User: The target is a (2Fe-2S) ferredoxin domain-containing protein from Myxococcota.

Target sequence: MAAMTERKRFQILVCDGPSCGITHESETLVEHIEGRLDKEAALQGRAECAALTCFGRCDEGPNLMIRELAPGEDGSTEPDFDLLYGVRGLYLGVDQAKVDRVLDSHVAKDEAVEAWVESYE

Starting antibody Fv, numbered sequentially along each chain: VH: QVQLQQSGPELVKPGVSVKISCKASGYDFTRHSIYWVKQRPGQGLEWIGWIRPNTGATKYNEKFKGKATLTADTSSSTASMQLSSLTSEDSAVYFCARRGFVGLDYWGQGTSVTVSS VL: DIVLTQSPASLAVSLGQRATISCRASESLSYKTNSFVNWYQQKPGQPPKLLIYRASKLESGIPARFSGSGSRTDFTLTINPVEADDVATYYCQQSYMGPRTFGSGTKLEIK

This is the structural model for those sequences.
């Protein structure tokens, strides 16, 4: 049973709206994320990157969200926004260094970066 | 419960500065941006800017650059806005508000600033 | 800046009837399947209160008699049935592009 413990799979959502989403910096971040997911053993099979229309937080961006995928869930498509409400995984104003920390901790180790992750409680 | 308590009304002369405080309680102050909003009679609501308390990062509506300065003190859970070089156009009620996931979910009671000769 | 024009500027509605408030944007507020319009209620002497987010989603604790609809540039807040507690000014607000802007406001009164 312990050997059968499956690692969580995550979706990495990047805002792609015209004012906050895939800007030139957001596009660079997406390329960086996808490169690491494709090449690093600690991240392979752990996450899928998808675009999300907009969190409504564009002026606090660039923004990304980490959420846990259900077993068998396709992480390559935009989820219903209602699934995101209250999920503890939103990171605002990220740069490459922050993205790397989030990938290494929240995705690779299932440990949210407590100092940065938004709280809704 | 989440509460934002603002400082009291200000009656001041043109040309001076004022500082409005917004003390947060009932949540982790470092985890939410604080937005500032101006309301003049007949003018509706205008966004001034926001501050992210954990980093001190700010963003301003261009209209308010040079007018408003936003700060936050995490040890006292207090956000502040300084308004400089006051004119009659600055007479308004000013609100602080917490940014939730989808909108501004908790608001202070408002601080009236009256600039008179 | 995106301009939000509300109509009417004021309206008087009998208790139990429907109130309909319009918000028109100078540019589309929609991207893919979502529209980035919030509605706020401000009762006299109080700060604004969030009612509706993303054009049509009801904020927690808000009665189901409030609803929102619309897309692109045309959005509507509906209150049905109107109750005495609904005397307030209602603002639409966009957070889609540029500086956040609010609508001009619509004052609701009971006649």
């Amino acid at each position: 049973m312990a050997a059968m413990t499956e690692r969580k799979r995550f979706q990495i959502l990047v805002c792609d709206g015209p004012s906050c989403g895939i800007t030139h910096e957001s596009e660079t971040l997406v390329e960086h994320i996808e490169g690491r997911l494709d090449k690093e053993a600690a991240l392979q099979g752990r996450a899928e990157c998808a675009a999300l229309t907009c969190f409504g937080r564009c002026d606090e961006g660039p923004n990304l969200m980490i959420r846990e995928l259900a077993p068998g869930e396709d992480g390559s498509t935009e989820p219903d926004f209602d699934l995101l409400y209250g999920v503890r995984g939103l990171y605002l104003g990220v740069d490459q260094a922050k993205v790397d920390r989030v990938l290494d901790s929240h995705v690779a180790k299932d440990e949210a970066v407590e100092a940065w992750v938004e709280s809704y409680e | 419960q989440v509460q934002l308590q603002q400082s009291g009304p200000e009656l001041v002369k043109p040309g001076v500065s004022v500082k409005i405080s917004c003390k947060a309680s009932g949540y982790d102050f470092t985890r939410h941006s604080i937005y500032w909003v101006k309301q003049r009679p007949g003018q509706g609501l205008e966004w001034i800017g926001w501050i992210r308390p954990n980093t001190g990062a700010t963003k301003y509506n261009e209209k308010f650059k040079g007018k408003a300065t936003l700060t936050a003190d995490t040890s006292s859970s207090t956000a502040s806005m300084q308004l400089s070089s006051l004119t009659s156009e600055d007479s308004a009620v000013y609100f602080c508000a917490r940014r939730g996931f989808v909108g501004l979910d908790y608001w202070g009671q408002g601080t009236s600033v009256t600039v008179s000769s | 800046d995106i301009v939000l024009t509300q109509s009417p500027a004021s309206l008087a509605v009998s208790l139990g009837q429907r109130a309909t408030i319009s918000c028109r944007a100078s540019e589309s507020l929609s991207y893919k399947t979502n529209s980035f319009v919030n509605w706020y209620q401000q009762k006299p002497g109080q700060p604004p209160k969030l009612l509706i987010y993303r054009a049509s989603k009801l904020e927690s604790g808000i009665p189901a008699r409030f609803s929102g609809s619309g897309s692109r540039t045309d959005f509507t807040l509906t209150i049905n049935p109107v109750e005495a507690d609904d005397v307030a000014t209602y603002y639409c607000q966009q957070s889609y592009m540029g500086p956040r802007t609010f609508g001009s406001g619509t004052k609701l009164e009971i006649k």

All structures and binding effects discussed here are computed, not measured.

True or false: VH G100->K is predicted to boost affinity.

Advisor: False; predicted affinity goes down. Neither the starting design nor this CDR-H3 mutant docks reliably, so contacts cannot say why. The start remains the baseline.

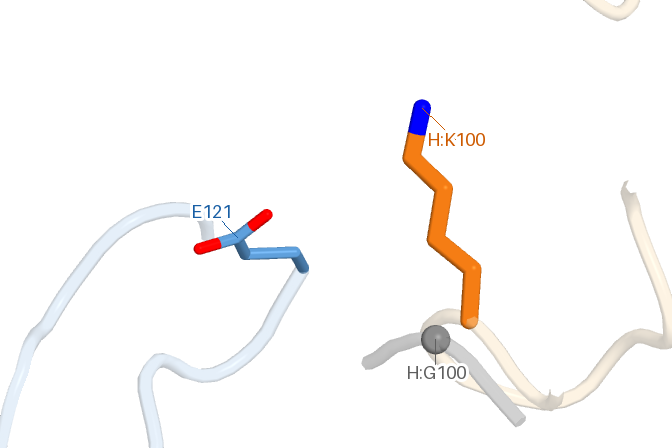
VH G100->K near target E121, with the old side chain gray, the new one orange and target residues blue, as in every close-up. Each close-up shows one of several predicted models, with close polar atoms joined by dashes; the text goes by what most predictions agree on, which may be fewer bonds.

User: Is modelled binding gained or reduced with VH R52->Y?

Advisor: Reduced. This CDR-H2 change trades a positive charge for an aromatic ring, but the placement stays too uncertain to interpret. Arginine stays.

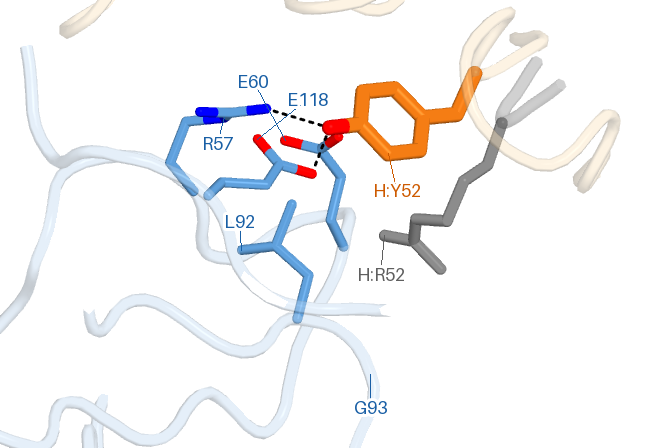
VH R52->Y with target R57, E60, L92, G93 and E118.

User: Does VH V102->Y weaken or strengthen the predicted grip?

Advisor: It weakens it. A larger side chain in CDR-H3 still yields no dependable model of the complex, and valine is kept.

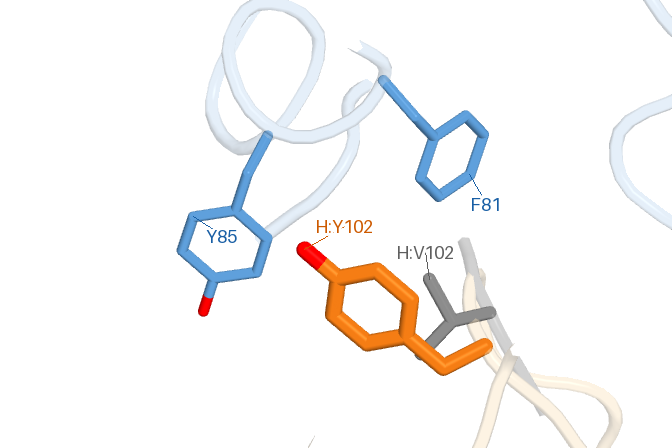
VH V102->Y with target F81 and Y85.

User: Does VL Y96->L cost anything in predicted binding?

Advisor: No, it gains binding. The antibody now settles into a credible pose, with this CDR-L3 leucine against target P18. A smaller nonpolar side chain may fit that proline better than tyrosine does. This mutant becomes the baseline.

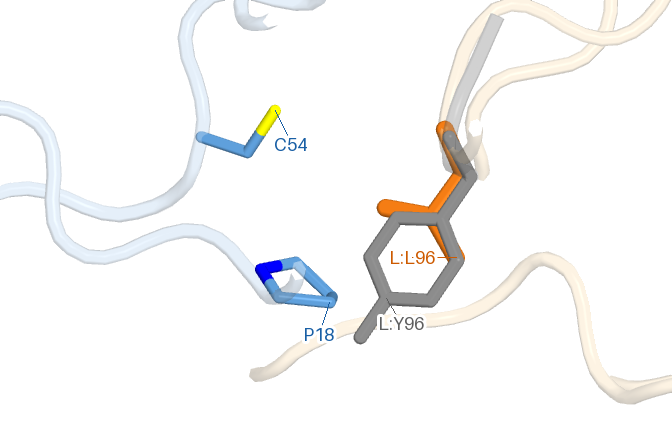
VL Y96->L with target P18 and C54.

User: Where does VH V102->I land relative to the baseline?

Advisor: Below it in the predictions. Valine rests against target Y85, whereas isoleucine leaves the docking uncertain. Since tyrosine also did worse, room here may be limited.

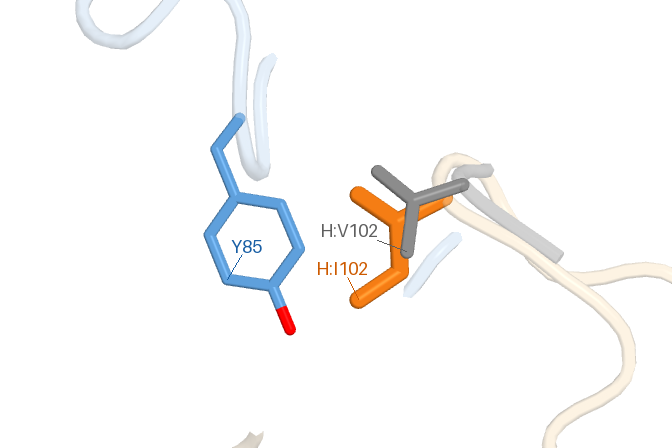
VH V102->I with target Y85.

User: Is the interaction likely to be reinforced by VH Y35->F?

Advisor: No, the prediction is that it is undermined. This CDR-H1 tyrosine hydrogen bonds to target E60. Phenylalanine lacks the hydroxyl, and the defined pose disappears, suggesting that the bond helps anchor the antibody.

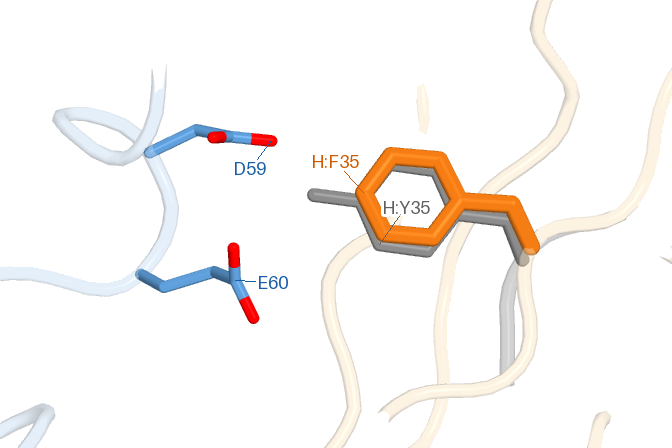
VH Y35->F with target D59 and E60.

User: True or false: VH Y35->H would raise computed affinity.

Advisor: False; it falls, again without a reliable pose. Histidine can donate a hydrogen bond, but is probably too short to reach target E60 as tyrosine does. Tyrosine stays.

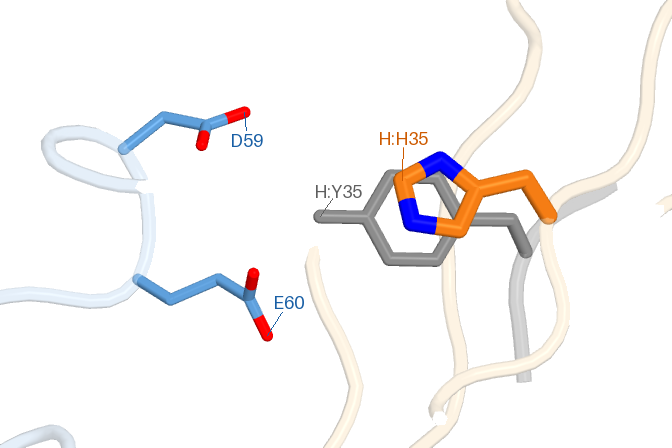
VH Y35->H with target D59 and E60.

User: Is predicted binding gained or reduced with VL Y31->N?

Advisor: Sharply reduced. This CDR-L1 tyrosine lies across target D16, G17, P18 and C54 and hydrogen bonds to the D16 backbone. With asparagine, the model no longer places the antibody with confidence, presumably because so small a side chain cannot cover that surface.

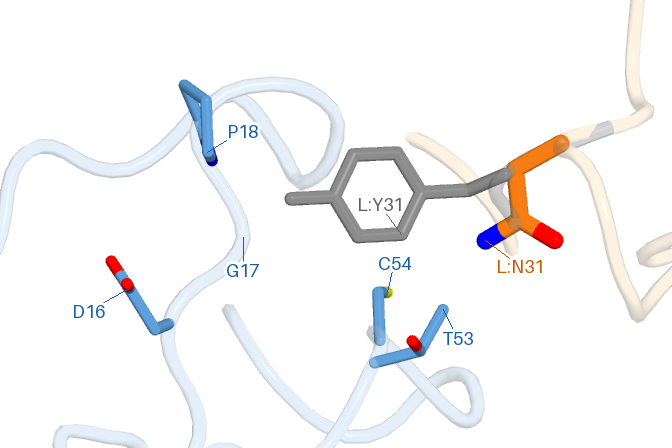
VL Y31->N with target D16, G17, P18, T53 and C54.

User: Does VL F36->N weaken or strengthen the modelled grip?

Advisor: It strengthens it greatly. The CDR-L1 phenylalanine touches target C54 and G56; asparagine instead hydrogen bonds to the C54 backbone and contacts F55. VH F101 also reaches target F55, and VH H32 meets E118 and S119, although VL Y31 loses its backbone bond and VL K32 its salt bridge to target E78. Removing the ring may let the antibody seat differently. This is the new baseline.

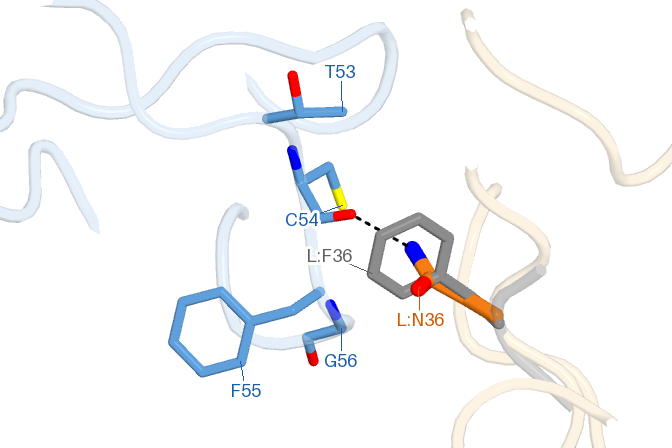
VL F36->N with target T53, C54, F55 and G56.

User: Does VH R99->D cost any predicted binding?

Advisor: Yes, binding is lost. This CDR-H3 arginine sits against target R57, a like charge. Aspartate forms a salt bridge with R57 but lies close to the negative target E60, so it may simply exchange one repulsion for another. The baseline stands.

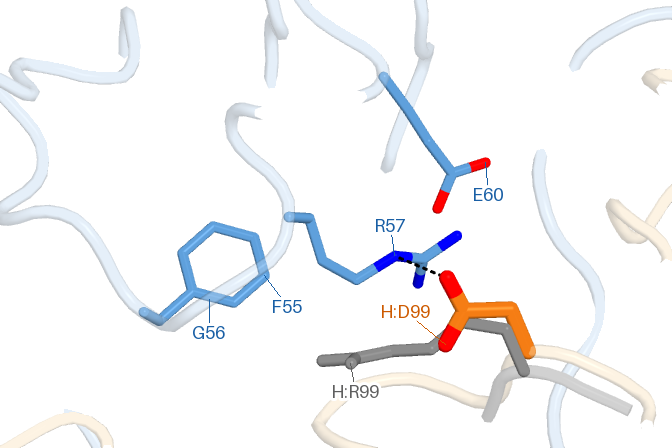
VH R99->D with target F55, G56, R57 and E60.

User: Where does VH N54->H/VL S95->R land?

Advisor: Far below the baseline in predicted binding. In CDR-H2, asparagine grazes target A115, and histidine only brushes A115 and W116. In CDR-L3, arginine keeps serine's contact with target G56 and adds a bond to its backbone. These contacts do not explain the drop, and neither change can be blamed individually. Both are discarded.

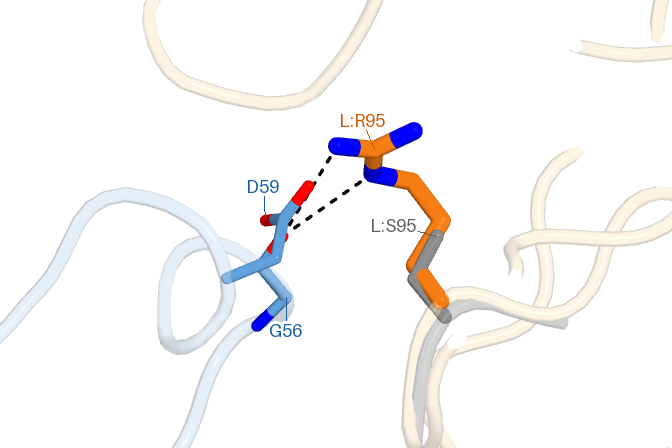
VL S95->R with target G56 and D59.

User: Is VL N36->L likely to reinforce the interaction?

Advisor: No, it is predicted to stay about as it is. Leucine gives up the hydrogen bond to the target C54 backbone but nestles against C54 and F55, which may compensate. Asparagine stays.

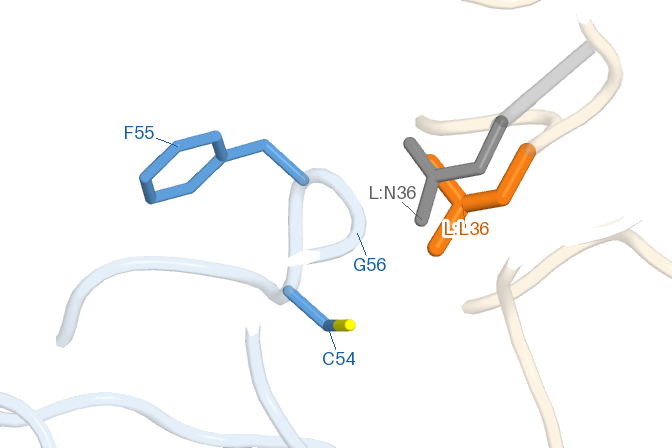
VL N36->L with target C54, F55 and G56.

User: True or false: VL N36->A would improve predicted affinity.

Advisor: False; it stays level. Alanine makes only glancing contact with target F55 and G56, while VL R54 picks up F55 and VL L96 picks up C54. With three such different residues performing alike, the earlier gain probably comes from removing phenylalanine more than from asparagine's hydrogen bond. The baseline is unchanged.

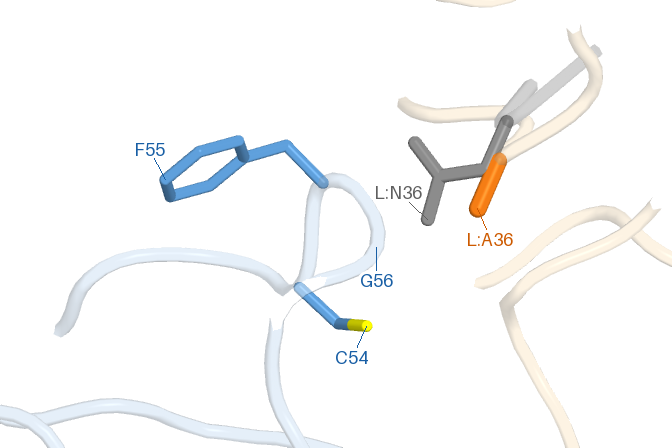
VL N36->A with target C54, F55 and G56.

User: Is computed binding gained or reduced with VH H32->Q?

Advisor: Gained. The CDR-H1 histidine touches target E118 and S119 and bonds to the S119 backbone. Glutamine forgoes that bond and lies along S119 and Y120, while VL N36 adds packing with target C54. A flexible side chain may follow the target's C-terminal stretch better. The change joins the baseline.

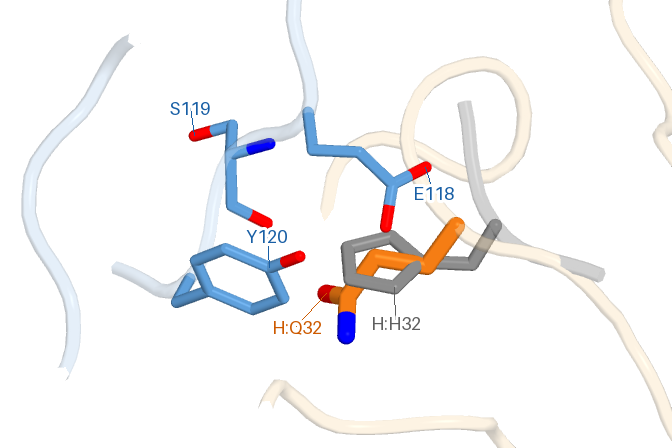
VH H32->Q with target E118, S119 and Y120.

User: Does VL Y53->E weaken or strengthen the predicted grip?

Advisor: Neither; it is essentially unchanged. At this framework position, glutamate keeps tyrosine's contact with target Y85 and adds a hydrogen bond to it. However, VL E59 loses its own bond to Y85 and VH V102 loses its contact there, so gains and losses may cancel. The mutant is not adopted.

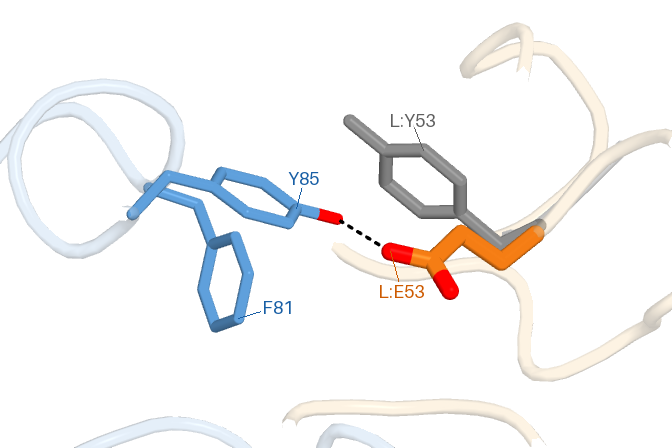
VL Y53->E with target F81 and Y85.

User: Does VH R99->S/VL Y53->E cost anything in modelled binding?

Advisor: No, it gains binding. Serine removes the positive charge beside target R57 and only lightly touches R57, E60 and Y120. The glutamate again bonds to target Y85. VH R52 gains a salt bridge to target E60, and VL N36 a bond to the G56 backbone.

Since VL Y53->E alone is neutral, serine probably makes the difference, though it is never tested alone. With arginine and aspartate both faring less well, a small uncharged residue seems to suit a site between opposite charges. Both changes enter the baseline.

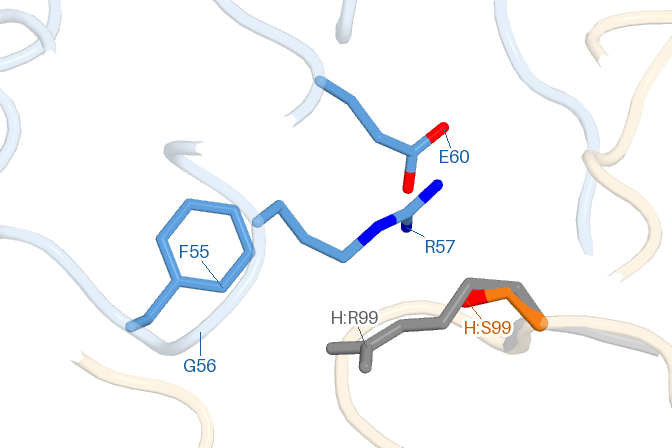
VH R99->S with target F55, G56, R57 and E60.

User: Where does VH R52->G land against the baseline?

Advisor: Below it, by prediction. Arginine pairs with target E60, bonds to its backbone and leans on L92; glycine makes no lasting contact. VH S33 also shifts from target E60 to E118. Losing these links to E60 plausibly explains the decline, and arginine is kept.

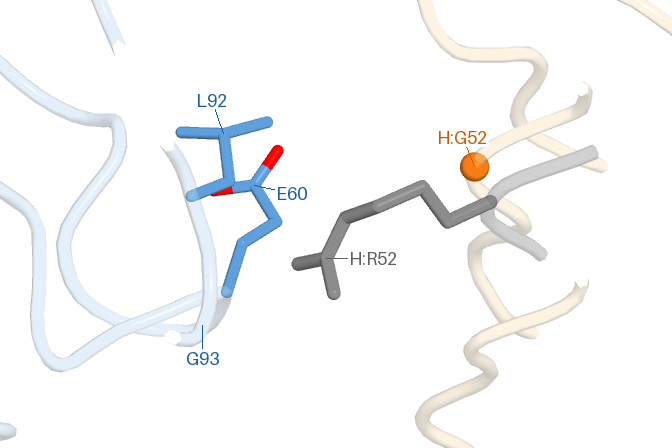
VH R52->G with target E60, L92 and G93.

User: Which design is best overall?

Advisor: The one carrying VH H32->Q/R99->S and VL F36->N/Y53->E/Y96->L. It has a confidently modelled interface and is predicted to bind far better than the start.

Its sequence: VH: QVQLQQSGPELVKPGVSVKISCKASGYDFTRQSIYWVKQRPGQGLEWIGWIRPNTGATKYNEKFKGKATLTADTSSSTASMQLSSLTSEDSAVYFCARSGFVGLDYWGQGTSVTVSS VL: DIVLTQSPASLAVSLGQRATISCRASESLSYKTNSNVNWYQQKPGQPPKLLIERASKLESGIPARFSGSGSRTDFTLTINPVEADDVATYYCQQSLMGPRTFGSGTKLEIK

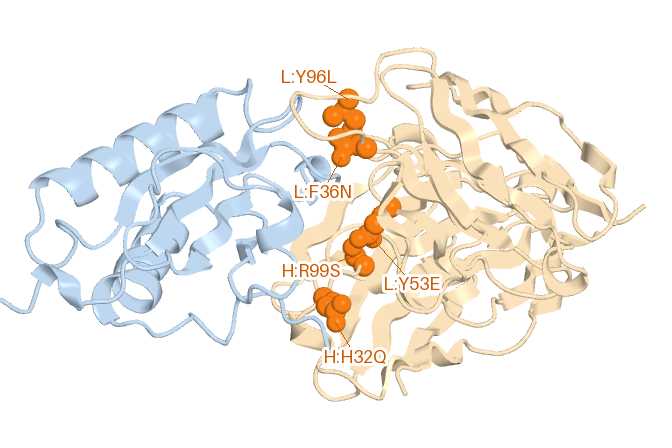
The final complex, with the target pale blue, the binder pale orange and side chains that differ from the start as orange spheres.

User: What does this target want from a binder?

Advisor: The predictions favor hydrogen-bond donors and positive charge around target E60, supplied by VH Y35, R52 and S33. They favor an aromatic at VL 31 over target D16 to P18, leucine at VL 96 beside P18, and glutamine at VH 32 along target S119 and Y120. VH F101 fills a largely hydrophobic patch including target F55, M65, F81, L84, Y85 and L90, although no mutant tests it.

Near target C54 to R57, less bulk appears preferable: asparagine, leucine or alanine at VL 36, and probably a small neutral residue at VH 99.

The predictions argue against phenylalanine at VL 36, either charge at VH 99, enlarging VH V102, lysine at VH 100, and replacing VH Y35, VH R52 or VL Y31 with the residues tried. Pairing VH N54->H with VL S95->R is also disfavored, despite the hydrogen bonds it adds.